User: What surface does this nanobody cover on the pentapeptide repeat protein from Microseira wollei?

Target: MLNNADLRNAQLDGVKLVIADLSNADLTHASWRKAKLMGAILRDSNLSGADLSYADLSDADLRNAKLVGAKLVGANLSAADLSGADLSGANLEGAELSDAKL

Starting nanobody: EVQLVESGGGQVETGGSLRLSCQASGSTSTLRLYAWFRQRPGKEREFVATITILRGSITYGSSVKGRFTISRDNAKSTVYLQMNSLKPEDTAVYYCYAQLRDGVSWGQGTQVTVSS

Predicted starting complex, target first:
Amino acid sequence: MLNNADLRNAQLDGVKLVIADLSNADLTHASWRKAKLMGAILRDSNLSGADLSYADLSDADLRNAKLVGAKLVGANLSAADLSGADLSGANLEGAELSDAKL
Amino acid sequence: EVQLVESGGGQVETGGSLRLSCQASGSTSTLRLYAWFRQRPGKEREFVATITILRGSITYGSSVKGRFTISRDNAKSTVYLQMNSLKPEDTAVYYCYAQLRDGVSWGQGTQVTVSS
């Protein structure tokens, strides 16, 4: 799996990482446009400055994730757990947040 | 902790069907989702299907979409994989997987063999 991975600036648009373990990963400034991340484990990850526009993050575990300045435009965050996440400066325009925990 | 025990594997001819079951026990209130993975001979373990506990949201791997159906029974803490239209390429050890609030659990695997 990809826990503790260093994927800074990675180009991951459209990748399928359903239920992948990305806990504690450094994903700063990575591009994840339209990625399939349903059920992914992103607990304690750093997604600051990442582009997650139109990604499917439904049911993802984002507890304590850093999402500072992240682009989440049109992202599906339904049922995601964002407890303790830092969303300072994040762009959530058009994001789906049904049943999400904040 | 959650323990997972798979059953239902075996041998079947091409075009046949099998139904796998996996029963979870232990701290099952912490379950977030179930999944099935498989490891074909000489290949890395690959994703097959997943279903979430809260919303029942389902995703399939591209090689099995349309042929396999995942389902769950939350009261029995059990996940199922109905495998139809089986091909020799589906021969693998199939693993049950569960995400928990604070970890993951894997089953020991069950062999599925699809003969020509």

Expert: It covers loops with a hydrophobic patch, including Val18, Ile19 and Ile41, and charged residues such as Asp59, Arg63 and Asp99. Numbering is sequential along each chain, with no antibody scheme. All structures and binding outcomes here are computed estimates, not measurements. Each variant edits the parent, the best nanobody so far.

User: Does changing leucine 54 to alanine and valine 104 to glutamine hurt binding?

Expert: Yes, predicted binding falls sharply, and no reliable complex emerges. In the parent, CDR2's Leu54 has no steady contact and CDR3's Val104 grazes target Ile41. A polar amide may suit that greasy neighbor poorly, but either edit could be responsible.

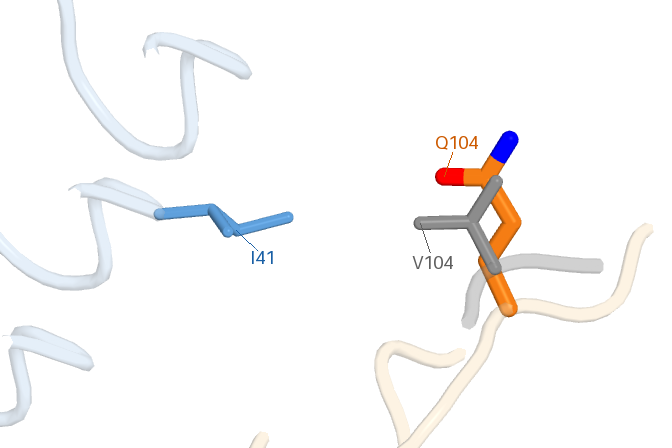
Valine 104 to glutamine near target Ile41, with the old side chain gray, the new one orange and target residues blue. Each close-up shows one of several predicted models, with close polar atoms joined by dashes; the discussion ignores those that don't recur across predictions.

User: If we change arginine 55 to leucine, do we lose affinity?

Expert: Yes, predicted affinity drops steeply. Arg55 in CDR2 lies against target Ala79 and forms a salt bridge with target Asp99. Leucine is shorter and uncharged, so losing that bridge probably explains why the variant finds no dependable placement.

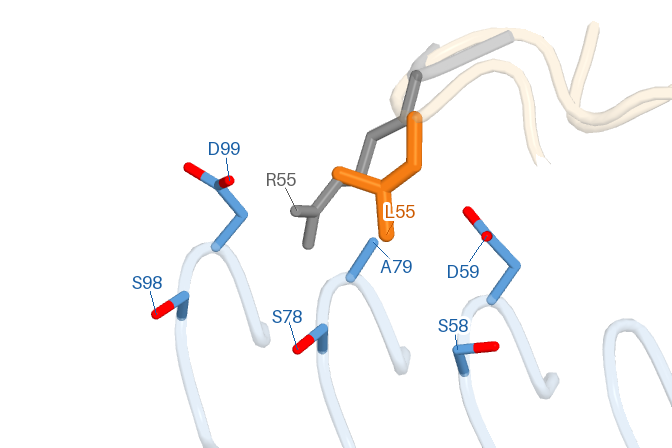
Arginine 55 to leucine near target Ala79 and Asp99.

User: Is threonine 50 to glutamine an upgrade or a downgrade?

Expert: A large predicted downgrade. Thr50 in CDR2 rests on target Ile19, alongside the binder's Leu33, Phe37, Phe47 and Tyr97. A longer polar side chain may crowd that cluster, though the variant's pose is too uncertain to tell.

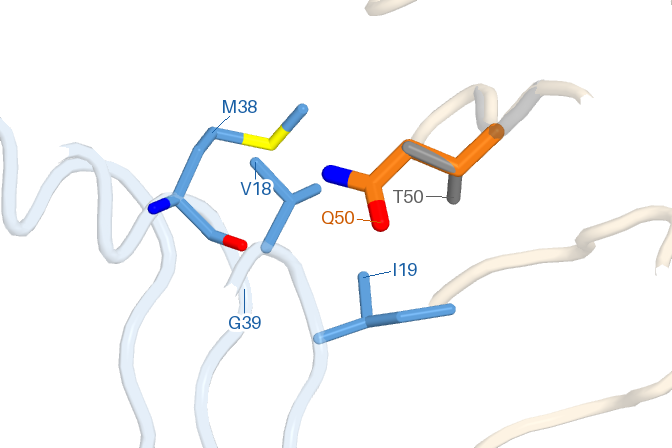
Threonine 50 to glutamine, overlaid on the parent's pose, near target Val18 and Ile19.

User: Quick question: do arginine 55 to lysine and arginine 101 to leucine improve binding?

Expert: No, modelled binding is far worse, with no settled pose. Lysine keeps the charge that pairs with target Asp99, but has less reach. CDR3's Arg101 hydrogen-bonds through its backbone to target Arg43 and Arg63, and lies against the latter despite their like charges. Leucine removes that repulsion but may fit less well; the two effects are inseparable.

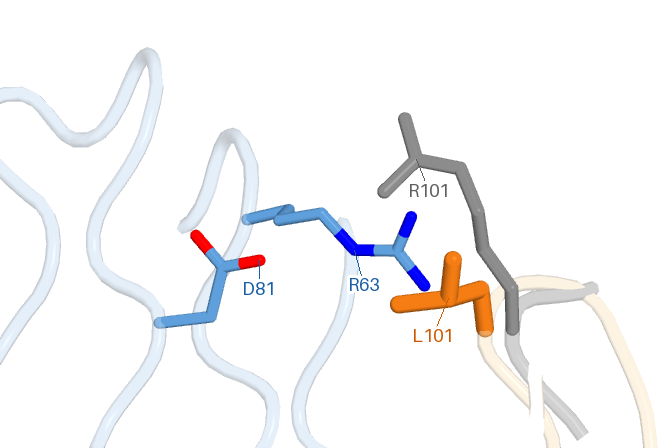
Arginine 101 to leucine near target Arg63 and Asp81.

User: Does threonine 50 to isoleucine hurt binding?

Expert: Yes, badly, in the prediction, and the docking becomes unreliable. Isoleucine looks a natural partner for target Ile19, but it is bigger than threonine and lacks the hydroxyl. Since glutamine also fares poorly, limited room is a plausible explanation.

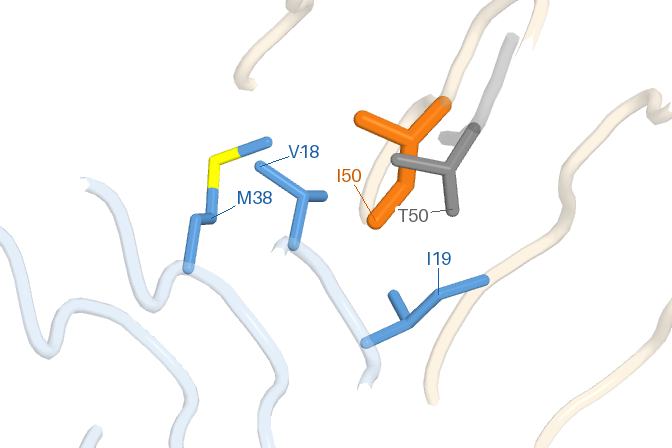
Threonine 50 to isoleucine near target Val18, Ile19 and Met38.

User: With glycine 103 to tyrosine and valine 104 to isoleucine, do we lose affinity?

Expert: No, we gain predicted affinity, and this becomes the parent. Where Val104 only brushes target Ile41, Ile104 packs against it, plausibly thanks to its extra carbon. Neither glycine nor tyrosine at 103 makes a steady contact, though tyrosine could stiffen CDR3. Neither edit alone can claim the gain.

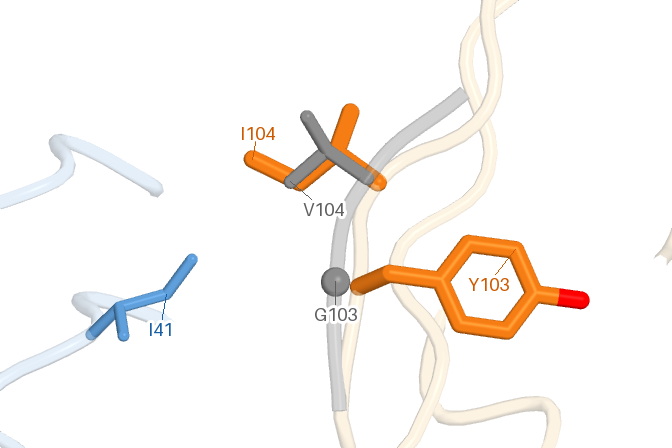
Valine 104 to isoleucine and glycine 103 to tyrosine near target Ile41.

User: Are alanine 35 to lysine and tyrosine 97 to phenylalanine an upgrade or a downgrade?

Expert: A severe computed downgrade, with no trustworthy pose. CDR1's Ala35 just reaches target Ile19, while CDR3's Tyr97 sits against it. Lysine could push bulk and charge into this hydrophobic cluster, and phenylalanine drops a hydroxyl; either may matter.

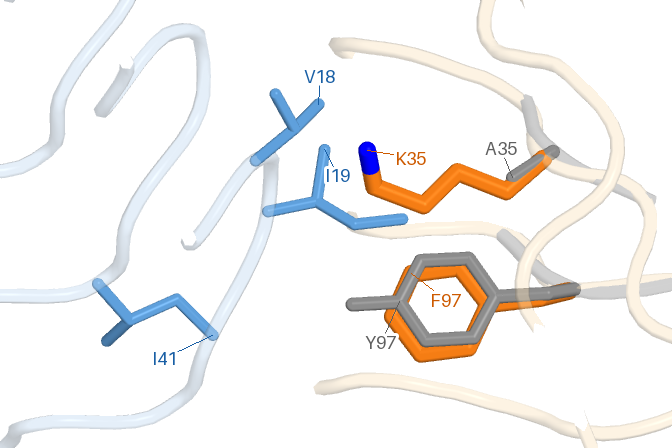
Alanine 35 to lysine and tyrosine 97 to phenylalanine, overlaid on the parent's pose, near target Ile19 and Ile41.

User: Does threonine 52 to histidine make it bind better?

Expert: No, it is predicted to bind much worse. Thr52 in CDR2 nestles against target Met38 and Asp59. A rigid imidazole ring may be too large there, although the model cannot place this variant with confidence.

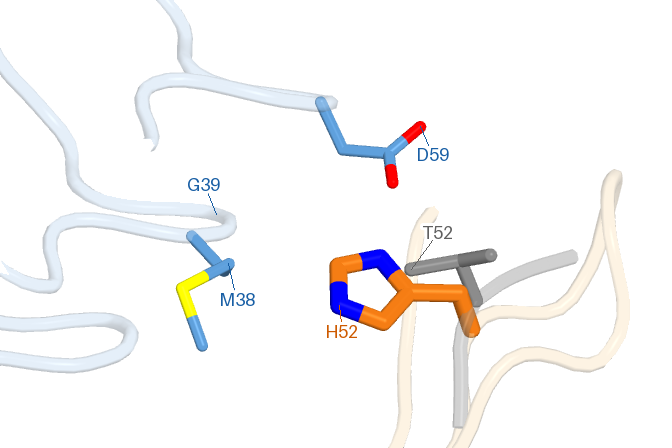
Threonine 52 to histidine near target Met38 and Asp59.

User: Do arginine 32 to leucine and tyrosine 97 to phenylalanine hurt binding?

Expert: Yes, expected binding suffers heavily, leaving the pose unresolved. CDR1's Arg32 hydrogen-bonds to the backbone of target Asp59, which leucine's side chain cannot do. Phenylalanine keeps a ring for target Ile19, but appears in two poor variants, so the missing hydroxyl is also a suspect.

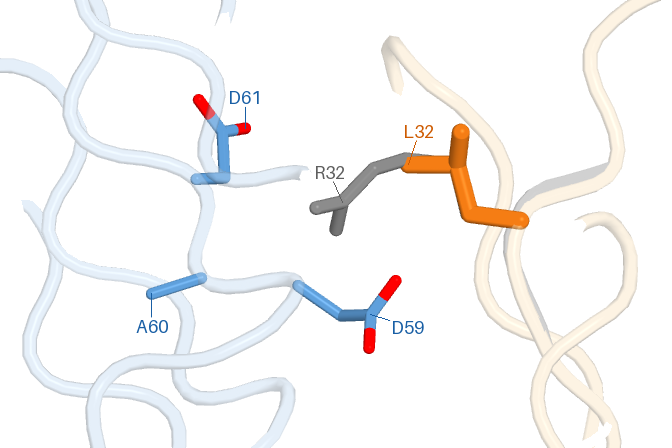
Arginine 32 to leucine, overlaid on the parent's pose, near target Asp59 and Asp61.

User: If we change arginine 55 to phenylalanine and tyrosine 97 to histidine, do we lose affinity?

Expert: Yes, computed affinity plunges and no convincing complex forms. Phenylalanine cannot replace the salt bridge to target Asp99, and histidine offers target Ile19 a smaller, more polar ring. Both changes plausibly contribute.

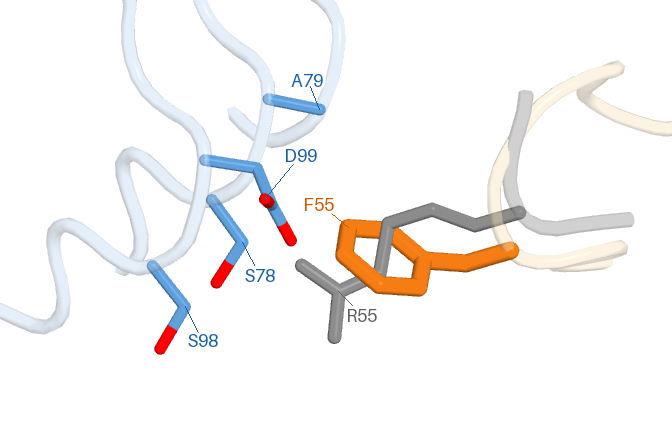
Arginine 55 to phenylalanine near target Ala79 and Asp99.

User: Upgrade or downgrade: tyrosine 97 to serine with aspartate 102 to glutamine?

Expert: A major downgrade in the model, with the binder's position left uncertain. Serine removes the ring that covers target Ile19, and glutamine removes the charge that pairs CDR3's Asp102 with target Arg63. Their separate costs are unknown.

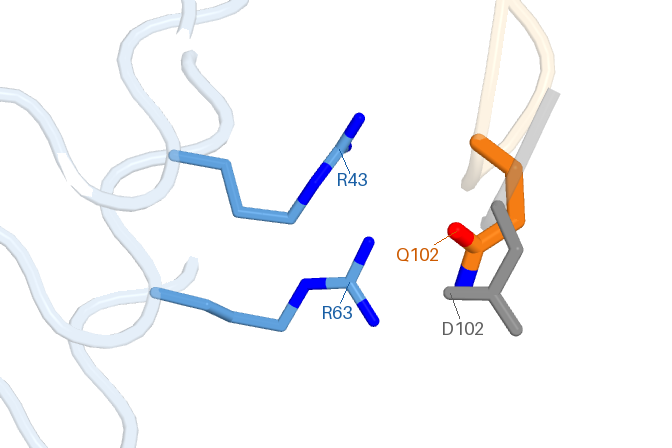
Aspartate 102 to glutamine near target Arg43 and Arg63.

User: Do leucine 54 to glycine and tyrosine 97 to glycine improve binding?

Expert: No, predicted binding is far weaker, without a credible pose. Leu54 has no steady partner in this parent, whereas removing Tyr97's side chain probably leaves a gap beside target Ile19. Two glycines may also loosen the binder's backbone.

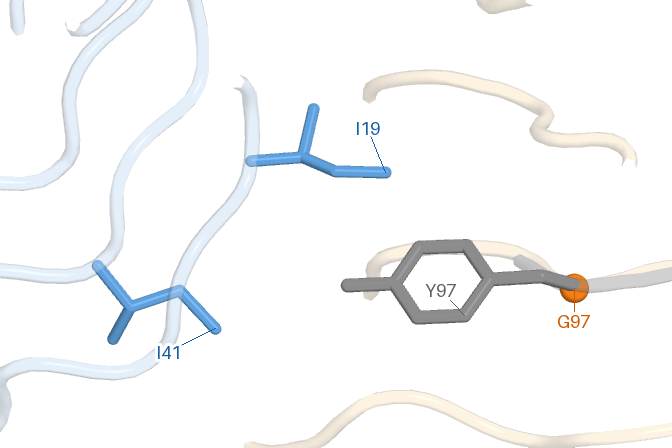
Tyrosine 97 to glycine, overlaid on the parent's pose, near target Ile19 and Ile41.

User: Do arginine 32 to glutamine and threonine 59 to glutamate hurt binding?

Expert: No, they help predicted binding, and both carry forward. Gln32 gives up the hydrogen bond to target Asp59 and makes no steady contact. In CDR2, Glu59 keeps threonine's contact with target Val18, reaches target Met38 and forms a salt bridge with target Lys16, despite approaching the like-charged target Asp56. Binder Arg55 also regains its contact with target Ala79. The new contacts may outweigh the lost bond, but neither edit is isolated.

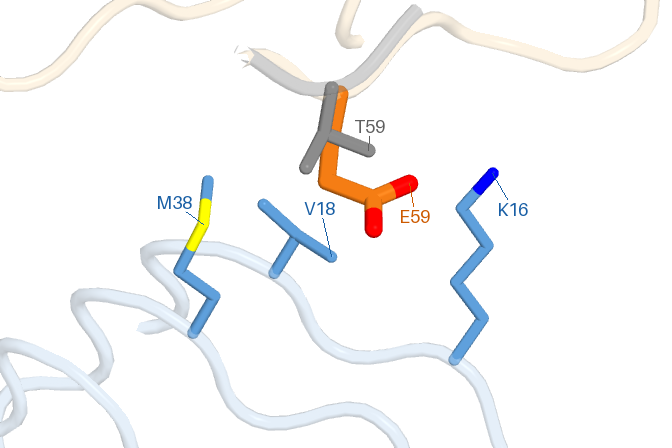
Threonine 59 to glutamate near target Lys16, Val18 and Met38.

User: With threonine 50 to glycine and glutamate 59 to threonine, do we lose affinity?

Expert: Yes, modelled affinity falls a long way, and the docking is doubtful. Glycine has no side chain to lay on target Ile19, and Thr59 cannot form a salt bridge with target Lys16. Earlier parents dock with Thr59, which casts suspicion on the glycine without proving it responsible.

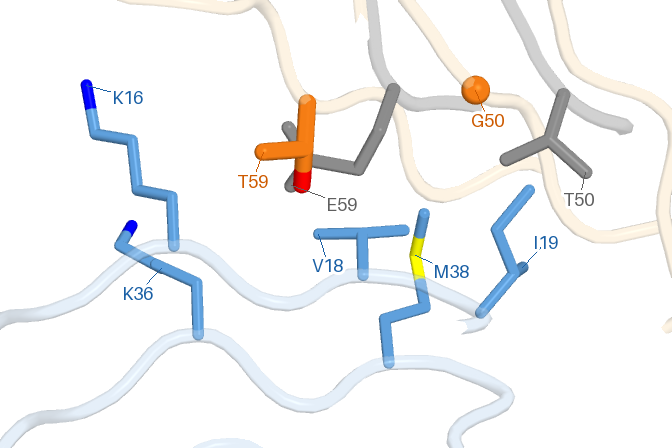
Glutamate 59 to threonine and threonine 50 to glycine near target Lys16, Ile19 and Met38.

User: Are arginine 55 to tyrosine and tyrosine 97 to methionine an upgrade or a downgrade?

Expert: A steep predicted downgrade, with no well-defined complex. Tyrosine might still touch target Ala79, but offers no positive charge to target Asp99. Methionine is hydrophobic, yet its flexible chain may cover target Ile19 less well than a ring.

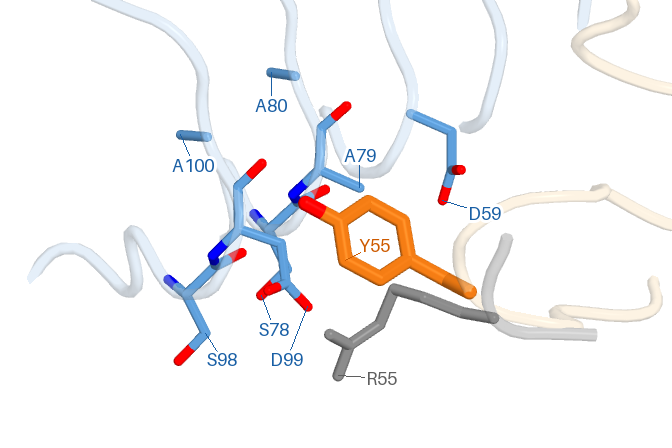
Arginine 55 to tyrosine, overlaid on the parent's pose, near target Ala79 and Asp99.

User: Quick question: does threonine 52 to isoleucine strengthen binding?

Expert: No, computed binding is much poorer, and the placement is unreliable. Isoleucine keeps threonine's branching but puts a larger, nonpolar group by target Met38 and Asp59. Together with histidine, this suggests the spot needs something small, perhaps with a hydroxyl.

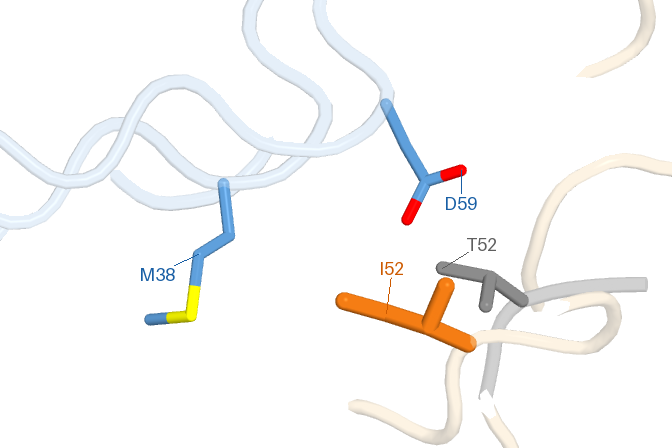
Threonine 52 to isoleucine near target Met38 and Asp59.

User: Does glutamine 99 to asparagine hurt binding?

Expert: No, predicted binding improves, and this becomes the parent. CDR3's Gln99 hydrogen-bonds to the backbone of target Gly39 and leans on target Ile41. The shorter Asn99 loses the bond and only skims that isoleucine. These contacts do not explain the gain; a shorter side chain may let its neighbors settle better.

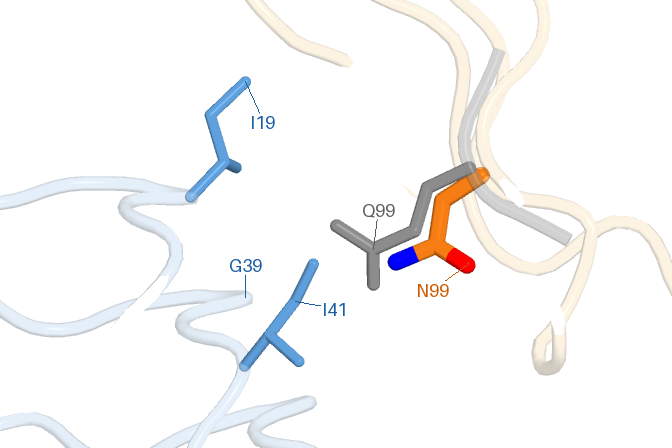
Glutamine 99 to asparagine near target Gly39 and Ile41.

User: If we change glutamate 59 to threonine and arginine 101 to proline, do we lose affinity?

Expert: Yes, expected affinity drops greatly, and no firm pose remains. In this parent, Glu59 touches target Met38, though it no longer bridges to target Lys16. Binder Arg101 now has a salt bridge with target Asp81, besides its backbone bonds to target Arg43 and Arg63. Proline removes the charge and constrains the backbone, while threonine shortens the reach at 59, so either could contribute.

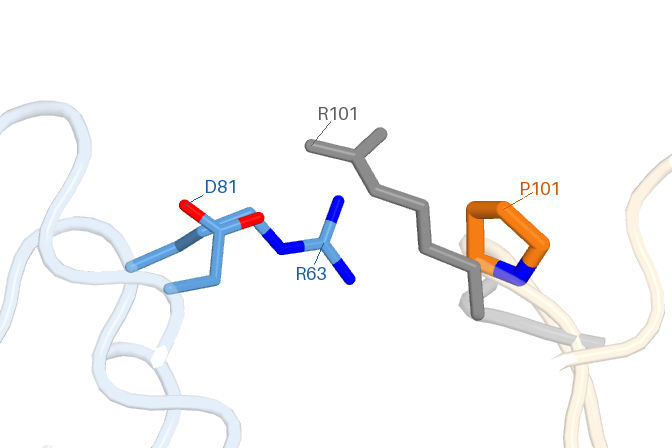
Arginine 101 to proline, overlaid on the parent's pose, near target Arg63 and Asp81.

User: Which design comes out best overall?

Expert: The Asn99 variant, which also carries Gln32, Glu59, Tyr103 and Ile104. It is predicted to bind far better than the starting nanobody, with a confidently modelled interface.

Final nanobody: EVQLVESGGGQVETGGSLRLSCQASGSTSTLQLYAWFRQRPGKEREFVATITILRGSIEYGSSVKGRFTISRDNAKSTVYLQMNSLKPEDTAVYYCYANLRDYISWGQGTQVTVSS

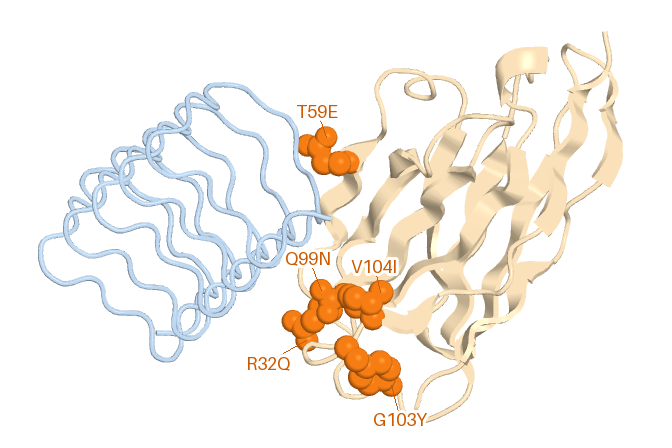
The whole final complex, with the target pale blue, the binder pale orange and side chains that differ from the start as orange spheres.

User: What does this target want from a binder?

Expert: The predictions favor a close hydrophobic fit around target Ile19, supplied by binder Leu33, Phe37, Phe47, Thr50 and Tyr97. Every variant replacing Tyr97 fares badly, though each has a second edit. Binder positions 50 and 52 favor small threonines over the larger residues tried.

Around that patch, they favor complementary charges: binder Arg55 with target Asp99, binder Arg101 with target Asp81, and binder Asp102 with target Arg63. Binder Glu59 lies against target Met38, and the binder's Tyr60 backbone bonds to target Lys16. The shorter asparagine is preferred at binder position 99, while Gln32, Glu59, Tyr103 and Ile104 have support only as paired edits.

The predictions argue against adding bulk at binder positions 50 and 52, stripping the ring from 97 or neutralizing those salt bridges.